Interviewer: The target is a Gfa-like protein from Alphaproteobacteria: MPTAEFNVPIEGGCTCGAVRYVSTAAPVWSANCHCHACQAGSGAPFVSAISVPANAITVTGERVEFQRMSESGNGVTTALCARCGTRIHAQSQGNTALLNLFASTLDQPEAFTPISNVYVSEKAHWVTLDPDIPAFEKMPG

The starting design is an 82-residue minibinder: GRLSQEEFERRLAAQRAKLPPEDFDRHAIMVVMAKGGPEAVDALEEFFRDNAGKASPETRRRRERALREARRFLERRRRRRQ

The two are predicted to dock like this:
Amino acid sequence: MPTAEFNVPIEGGCTCGAVRYVSTAAPVWSANCHCHACQAGSGAPFVSAISVPANAITVTGERVEFQRMSESGNGVTTALCARCGTRIHAQSQGNTALLNLFASTLDQPEAFTPISNVYVSEKAHWVTLDPDIPAFEKMPG
Amino acid sequence: GRLSQEEFERRLAAQRAKLPPEDFDRHAIMVVMAKGGPEAVDALEEFFRDNAGKASPETRRRRERALREARRFLERRRRRRQ
């Protein structure tokens, strides 16, 4: 399946423009996450995100952070634009080397192609998966 | 488009130095399944084998399971496209 590639630097931000980010690295992961926390937190049946090295990203603008405990027992911090509420990024305390950027905030969303569906054990029953994208009950590995 | 074998190997090597071991394993498996083929799975298996002495038994089991699932996934995808 042909896919667009991300051009580095990768840029994006919130709806109102107050929060912007720039990643100097290409994503190391792109996924649809079907876990219940992602469903509840977004109001959507899954969230789409890319993961970039945390040391390769600069984020500017005021954010409000919320913390929750994942099913794996690690804290997860989600950051929203303080002005407009757009969900910008999330990070698991079990993996601080990566920062997840929500694909809906990308300046070039056409470059996003998920390479995995994770937490499909919690998938909304009305969502149909592309069988050519690897699917995992939880996280791989 | 799809990654060539050479580009896949180059990206794998570049990411090895940037990621903690568990994140590297996850990334490598995902890329092999999404964009690779049987040759890429074989190359990753050889890489894991060459580095097995520094991996815990739990890590070795996870790697073996992931490689089996990757091969199974790629075979199913190949049959769908025939």
């Amino acid at each position: 399946m042909p896919t667009a590639e991300f051009n580095v630097p990768i840029e994006g931000g919130c709806t109102c423009g107050a929060v912007r980010y720039v990643s100097t690295a290409a994503p190391v992961w792109s996924a649809n996450c079907h876990c219940h926390a992602c469903q509840a937190g977004s109001g959507a049946p899954f969230v789409s995100a890319i993961s970039v090295p945390a040391n390769a990203i600069t984020v500017t603008g005021e954010r409000v952070e919320f913390q929750r405990m994942s099913e794996s027992g690690n804290g997860v911090t989600t950051a929203l634009c303080a002005r407009c509420g757009t969900r910008i990024h999330a990070q698991s305390q079990g993996n601080t080397a990566l920062l997840n950027l929500f694909a809906s905030t990308l300046d070039q969303p056409e470059a996003f192609t998920p390479i995995s569906n994770v937490y499909v054990s919690e998938k909304a029953h009305w969502v149909t998966l592309d069988p050519d994208i690897p699917a995992f009950e939880k996280m791989p590995g | 488009g799809r990654l060539s074998q050479e580009e896949f190997e180059r990206r794998l090597a570049a990411q090895r130095a940037k990621l903690p071991p568990e994140d590297f394993d996850r990334h490598a498996i995902m890329v092999v399944m999404a964009k690779g083929g049987p040759e890429a799975v074989d190359a990753l298996e050889e890489f894991f084998r060459d580095n097995a002495g520094k991996a815990s038994p739990e890590t070795r089991r996870r790697r073996e399971r992931a490689l089996r699932e990757a091969r199974r996934f790629l075979e199913r995808r190949r049959r769908r496209r025939q």

What is the site like?

Designer: It combines target strand residues, including V28, W29 and S116, with loop residues such as N95, I115 and much of the tail from P131 to G141. Every structure and binding effect here is computed, not measured. The starting design, which has no reliable bound pose, is our first reference, meaning the best design so far.

Interviewer: Is the binder mutation pair M30N and R80V neutral for binding?

Designer: No, it's predicted to be detrimental. Helix 2 trades a hydrophobic side chain for a polar one, and helix 4 loses a charge. Neither design docks convincingly, so contacts can't explain the decline.

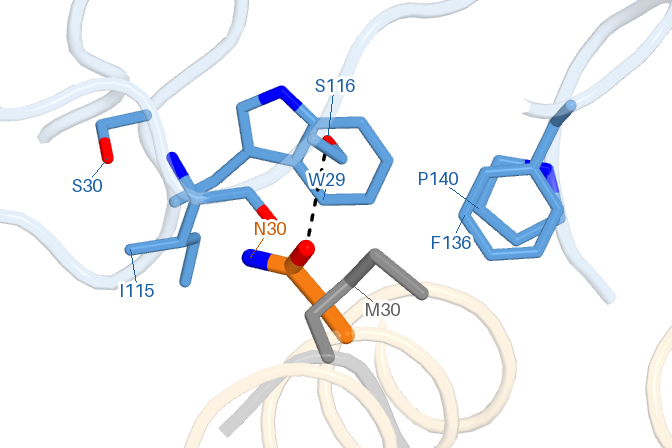
M30N near target W29, I115 and P140, with the old side chain gray, the new one orange and target residues blue. Dashes in these pictures mark polar contacts in a single prediction; the text goes by what most predictions agree on, which may be fewer bonds.

Interviewer: Predict the consequence of R2A with R11E for target engagement.

Designer: Probably no change. Removing arginines from the binder's opening loop and helix 1 leaves its placement uncertain, and the reference stays.

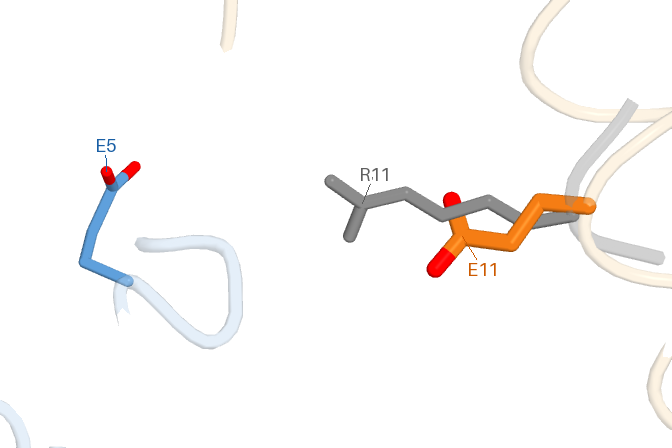
R11E near target E5.

Interviewer: True or false: D23E with F73M changes binding very little.

Designer: False; predicted binding deteriorates. An acid in helix 2 lengthens and helix 4 loses an aromatic ring, but there is still no dependable pose to interpret.

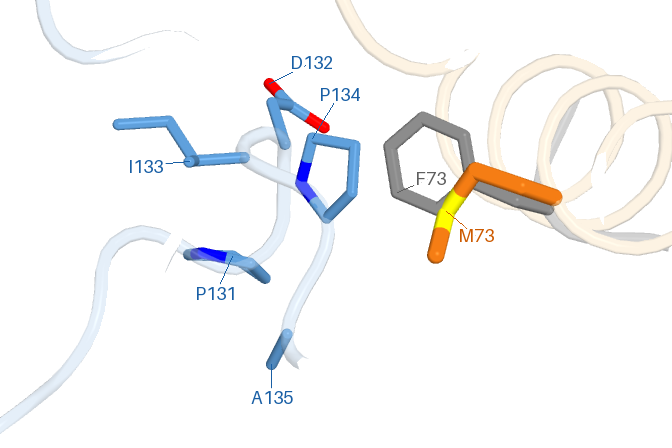
F73M beside target D132, I133 and P134.

Interviewer: Is binding preserved in the M33A mutant?

Designer: Preserved and greatly improved, by prediction. The binder now takes a definite pose, with its A33, in helix 2, against target P134. Methionine may simply be too long to let the helix settle against that rigid ring. This mutant becomes the reference.

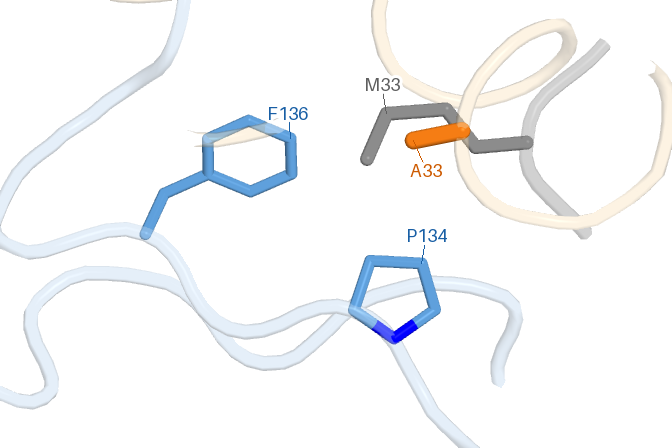
M33A beside target P134 and F136.

Interviewer: Is R26N an improvement or a regression?

Designer: A large predicted regression. Binder R26, in helix 2, lies against target W29 and M139, and with asparagine the pose becomes uncertain. A short polar side chain probably can't cover those residues as arginine's long stem does.

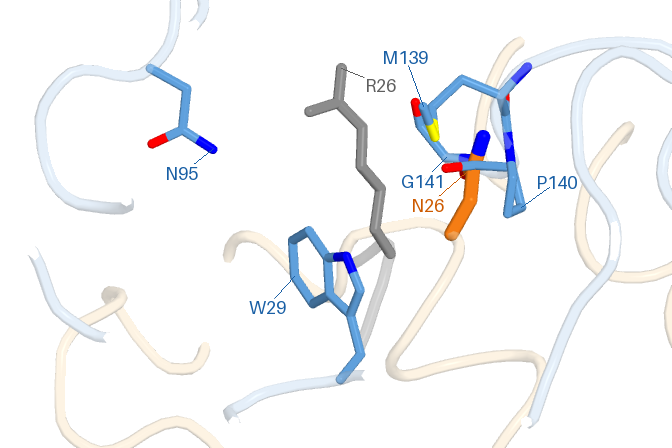
R26N overlaid on the reference pose, near target W29 and M139.

Interviewer: Are R62K and A66M together a neutral change?

Designer: No, they're expected to be highly detrimental. In the reference, these helix 4 positions touch target G141 and P140 respectively; the mutant has no clear placement. Methionine might crowd the target's tail, but I can't separate that from the lysine's effect.

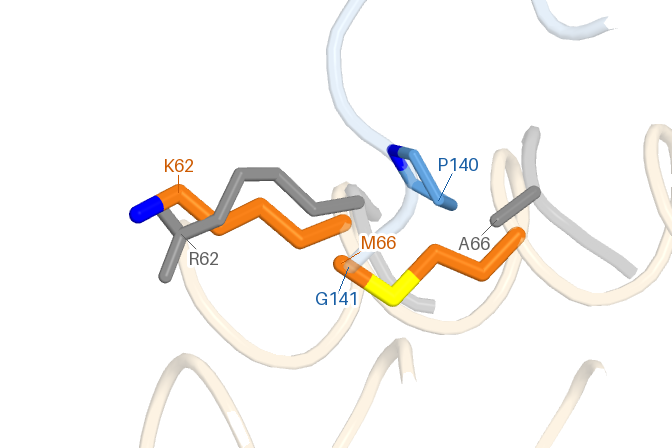
R62K and A66M overlaid on the reference pose, near target P140 and G141.

Interviewer: What should M30N with E69R do to engagement?

Designer: Probably weaken it greatly, and no reliable pose remains. Binder M30 normally nestles among target W29, I115, S116 and P140, a largely hydrophobic patch that seems ill suited to asparagine. Binder E69, in helix 4, touches target F136 and hydrogen-bonds to the E137 backbone. Arginine would remove the repulsion between the two acids, yet the pair still loses.

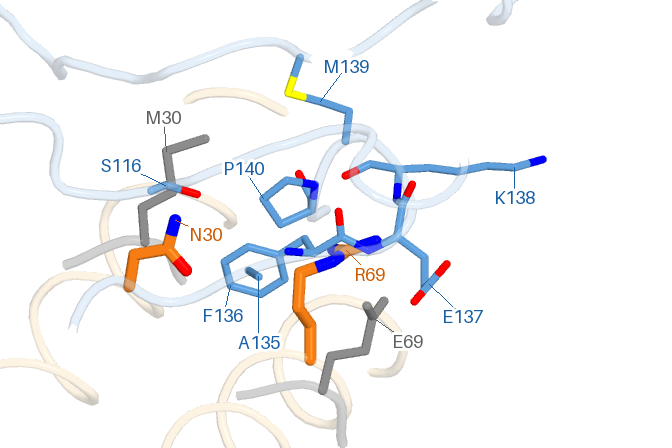
M30N and E69R overlaid on the reference pose, near target S116, F136, E137 and P140.

Interviewer: True or false: S4T makes little difference to binding.

Designer: False; computed binding deteriorates sharply, and the pose becomes doubtful. Binder S4 sits in the opening loop without any consistent target contact, so the contacts don't explain this.

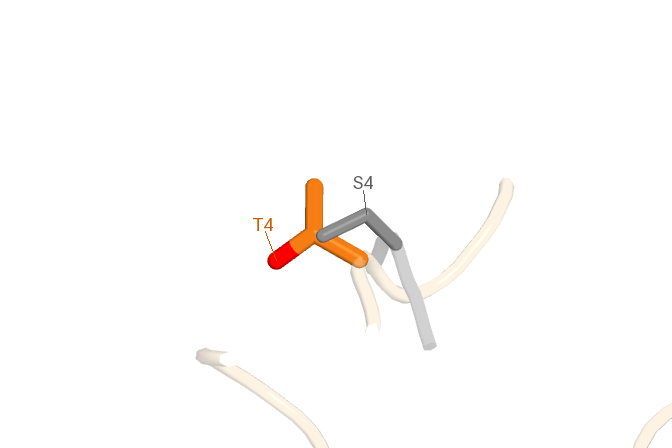
S4T overlaid on the reference pose, with no target residue close enough to draw.

Interviewer: Is binding preserved with R26N and F73M together?

Designer: No, it's predicted to fall greatly, with no settled pose. Besides giving up the arginine against target W29 and M139, the binder loses a ring that rests on target D132, I133 and P134. R26N alone is already damaging, so the share due to F73M is unclear.

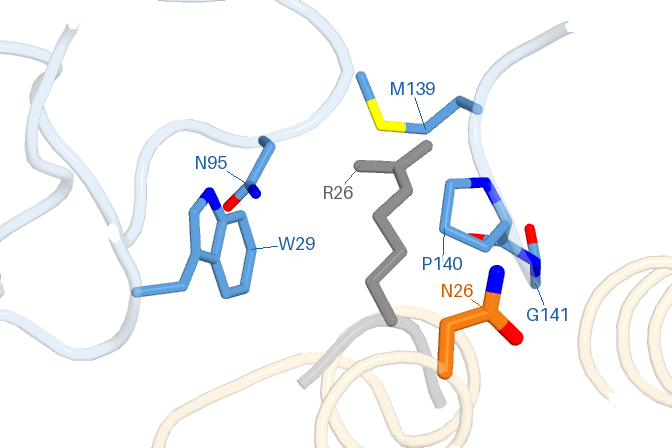
R26N from this pair overlaid on the reference pose, near target W29 and M139.

Interviewer: Is R11Y with A66G an improvement or a regression over the M33A reference?

Designer: A predicted improvement, and both carry forward. Binder position 11 has no consistent contact before or after, while position 66 exchanges packing against target P140 for a glancing touch on F136. Glycine may give the target's tail room, but neither mutation can be credited alone.

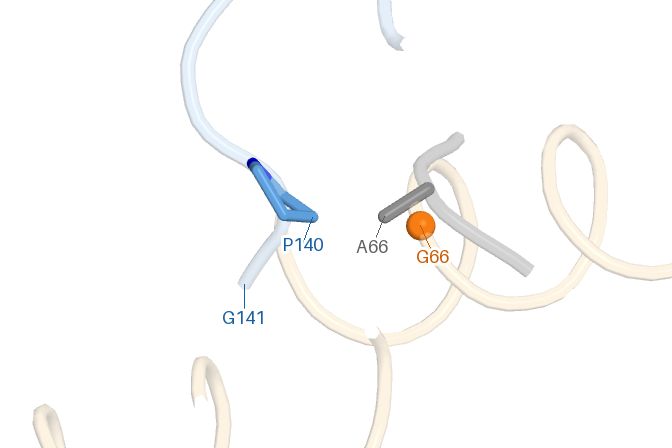
A66G beside target P140 and G141.

Interviewer: Is R81Q neutral as far as binding goes?

Designer: Yes, neutral in the prediction, so the reference stays. Binder R81, at the end of helix 4, forms a salt bridge with target D132, while glutamine makes no lasting contact. That particular bridge appears dispensable.

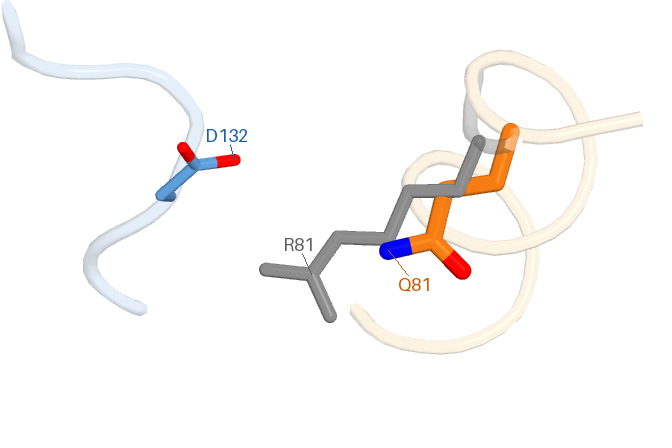
R81Q near target D132.

Interviewer: Predict what F8L with H27A does to engagement.

Designer: Probably stronger engagement. Binder position 8, in helix 1, has no stable contact either way. In helix 2, binder H27 touches target V28 and hydrogen-bonds to its backbone, whereas alanine rests against target W29. Binder Y11 now takes over the bond to the V28 backbone. The smaller residue may make room for the tyrosine, though F8L could contribute too. Both mutations join the reference.

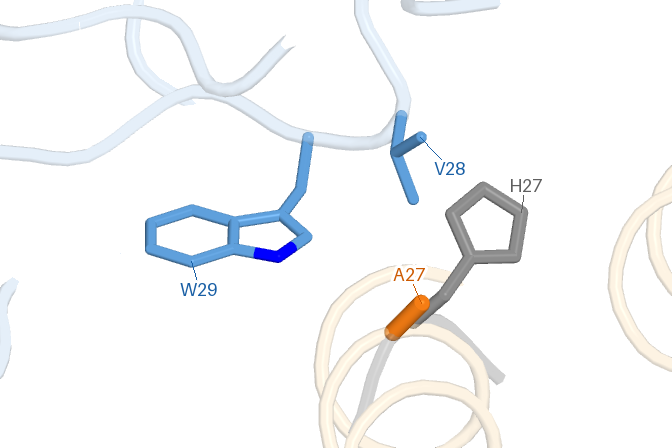
H27A beside target V28 and W29.

Interviewer: True or false: D23H with A34Q hardly changes binding.

Designer: False; modelled binding worsens. Both lie in helix 2. Binder D23 hydrogen-bonds to target N95 and touches L98. Histidine keeps an N95 bond, shifts its packing to N95 and adds a bond to the target's G94 backbone. Position 34 still meets target I115 and P134, and binder L19 moves from target V28 to L98. A polar amide may suit that hydrophobic spot at 34 poorly, but the contacts don't settle the cause.

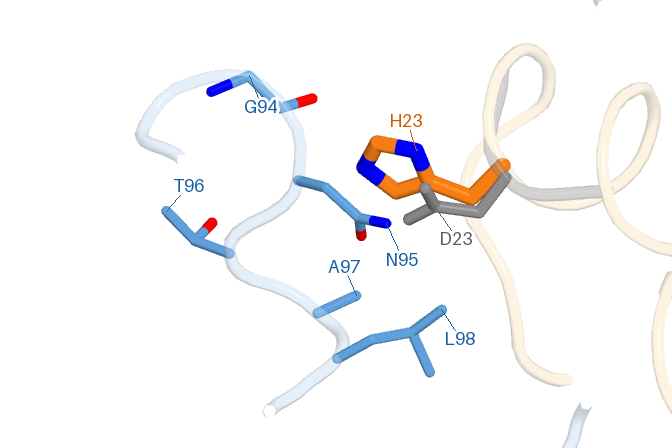
D23H beside target G94, N95 and L98.

Interviewer: Does the M30L mutant preserve binding?

Designer: Yes, it's expected to be essentially preserved. Leucine keeps target W29 and P140, exchanging I115 and S116 for F136. Binder D23 and R26 gain contacts with target N95, and binder L19 again shifts to target L98. Another hydrophobic side chain apparently serves, but the reference stays.

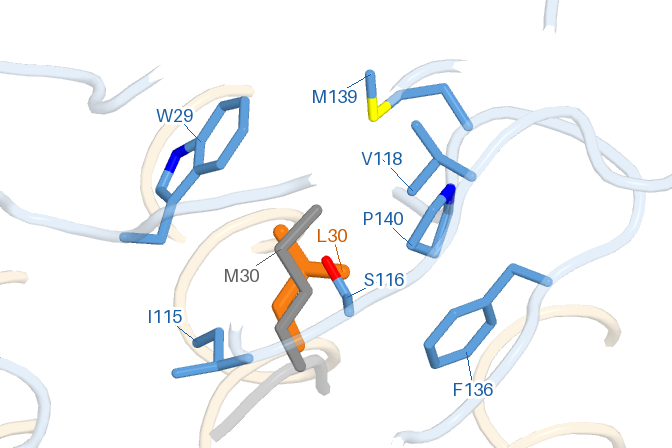
M30L among target W29, F136 and P140.

Interviewer: Is D25S with R77Q a step forward or back?

Designer: Neither; it's predicted to perform on par and isn't kept. Binder position 25, in helix 2, grazes target G141 either way. Position 77, in helix 4, brushes target D132 and, as glutamine, P131 too. Binder L19 shifts as before, and binder R26 bonds to target N95. Both charges look peripheral.

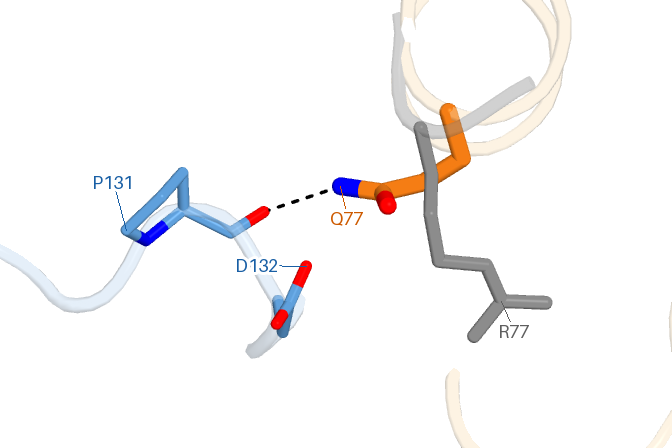
R77Q near target P131 and D132.

Interviewer: Is R26Y with A34W a neutral change?

Designer: Yes, computed to be neutral, so the reference stands. Tyrosine keeps target W29 and M139 and adds P140, suggesting that position 26 needs packing surface more than charge. Tryptophan keeps target I115 and P134 and reaches P2. Binder R65 and E69 replace R62 in bonding to the target's G141 backbone, and binder E69 escapes the nearby charge of target E137, all without net gain.

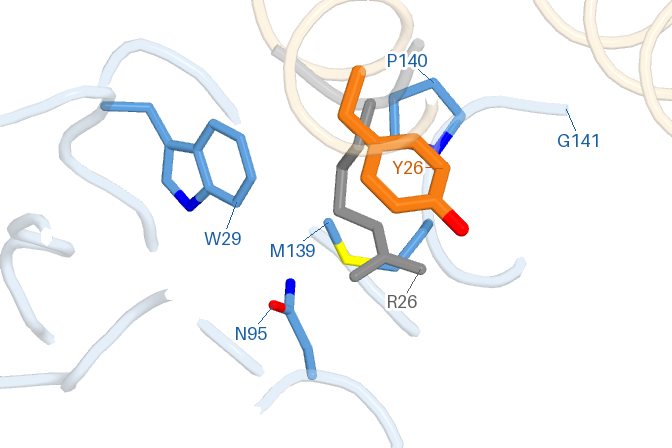
R26Y beside target W29, M139 and P140.

Interviewer: What do you predict for engagement with L3I and V31Y?

Designer: Probably no change, and neither is kept. The binder's loop position 3 loses its contact with target M1. Position 31, in helix 2, leaves target P2 and only skims I115. These contacts with the start of the target chain seem to matter little.

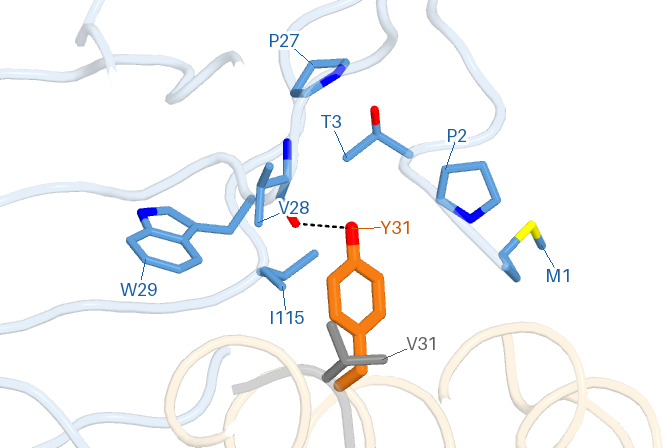
V31Y near target M1, P2 and I115.

Interviewer: True or false: M30F with V31A changes binding very little.

Designer: True, as predicted. Phenylalanine keeps methionine's partners and adds target V118 and F136, while alanine scarcely reaches target P2. A gain might offset a loss, or both may be neutral. The reference is unchanged.

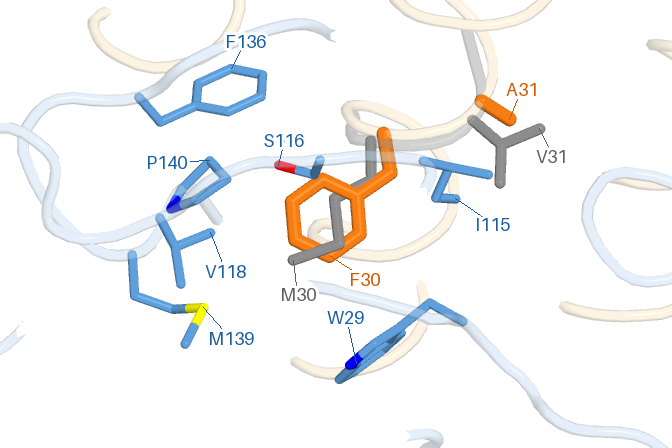
M30F and V31A with target W29, I115, V118 and F136.

Interviewer: Which design comes out best overall?

Designer: The one carrying F8L, R11Y, H27A, M33A and A66G. It has a well-defined modelled interface and is predicted to bind far better than the start: GRLSQEELERYLAAQRAKLPPEDFDRAAIMVVAAKGGPEAVDALEEFFRDNAGKASPETRRRRERGLREARRFLERRRRRRQ

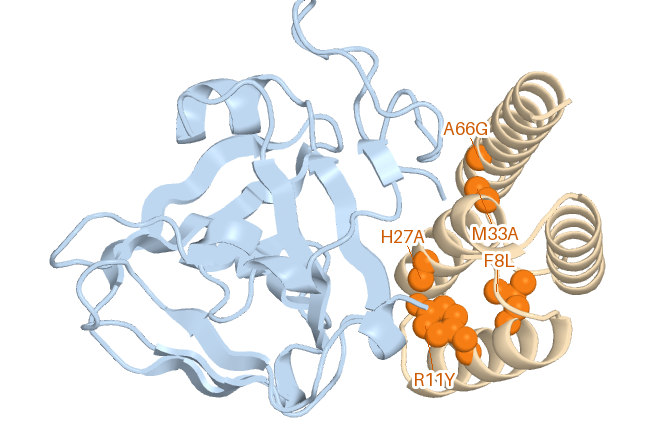
The final complex, with the target pale blue, the binder pale orange and the changed side chains as orange spheres.

Interviewer: So what does this target want from a binder?

Designer: The predictions favor helix 2 lying across target W29, I115, P134 and P140. On the binder, they favor small alanine at 33, the clearest single gain, and a hydrophobic residue at 30: methionine, leucine or, alongside V31A, phenylalanine. Position 26 appears to need a long or aromatic side chain. Alanine at 27, tyrosine at 11 and glycine at 66 are favored too, although each arrives with a partner mutation.

Around that core, binder D23 bonds to target N95, while binder R62, E69, F73 and R80 hold the target's tail through backbone hydrogen bonds, aromatic packing and a salt bridge. The predictions disfavor methionine at 33, asparagine at 26 and, for unclear reasons, threonine at 4. Pairs containing M30N, A66M, F73M or D23H also lose ground. Added bulk and extra contacts alone bring no expected benefit; a close fit seems to count for more.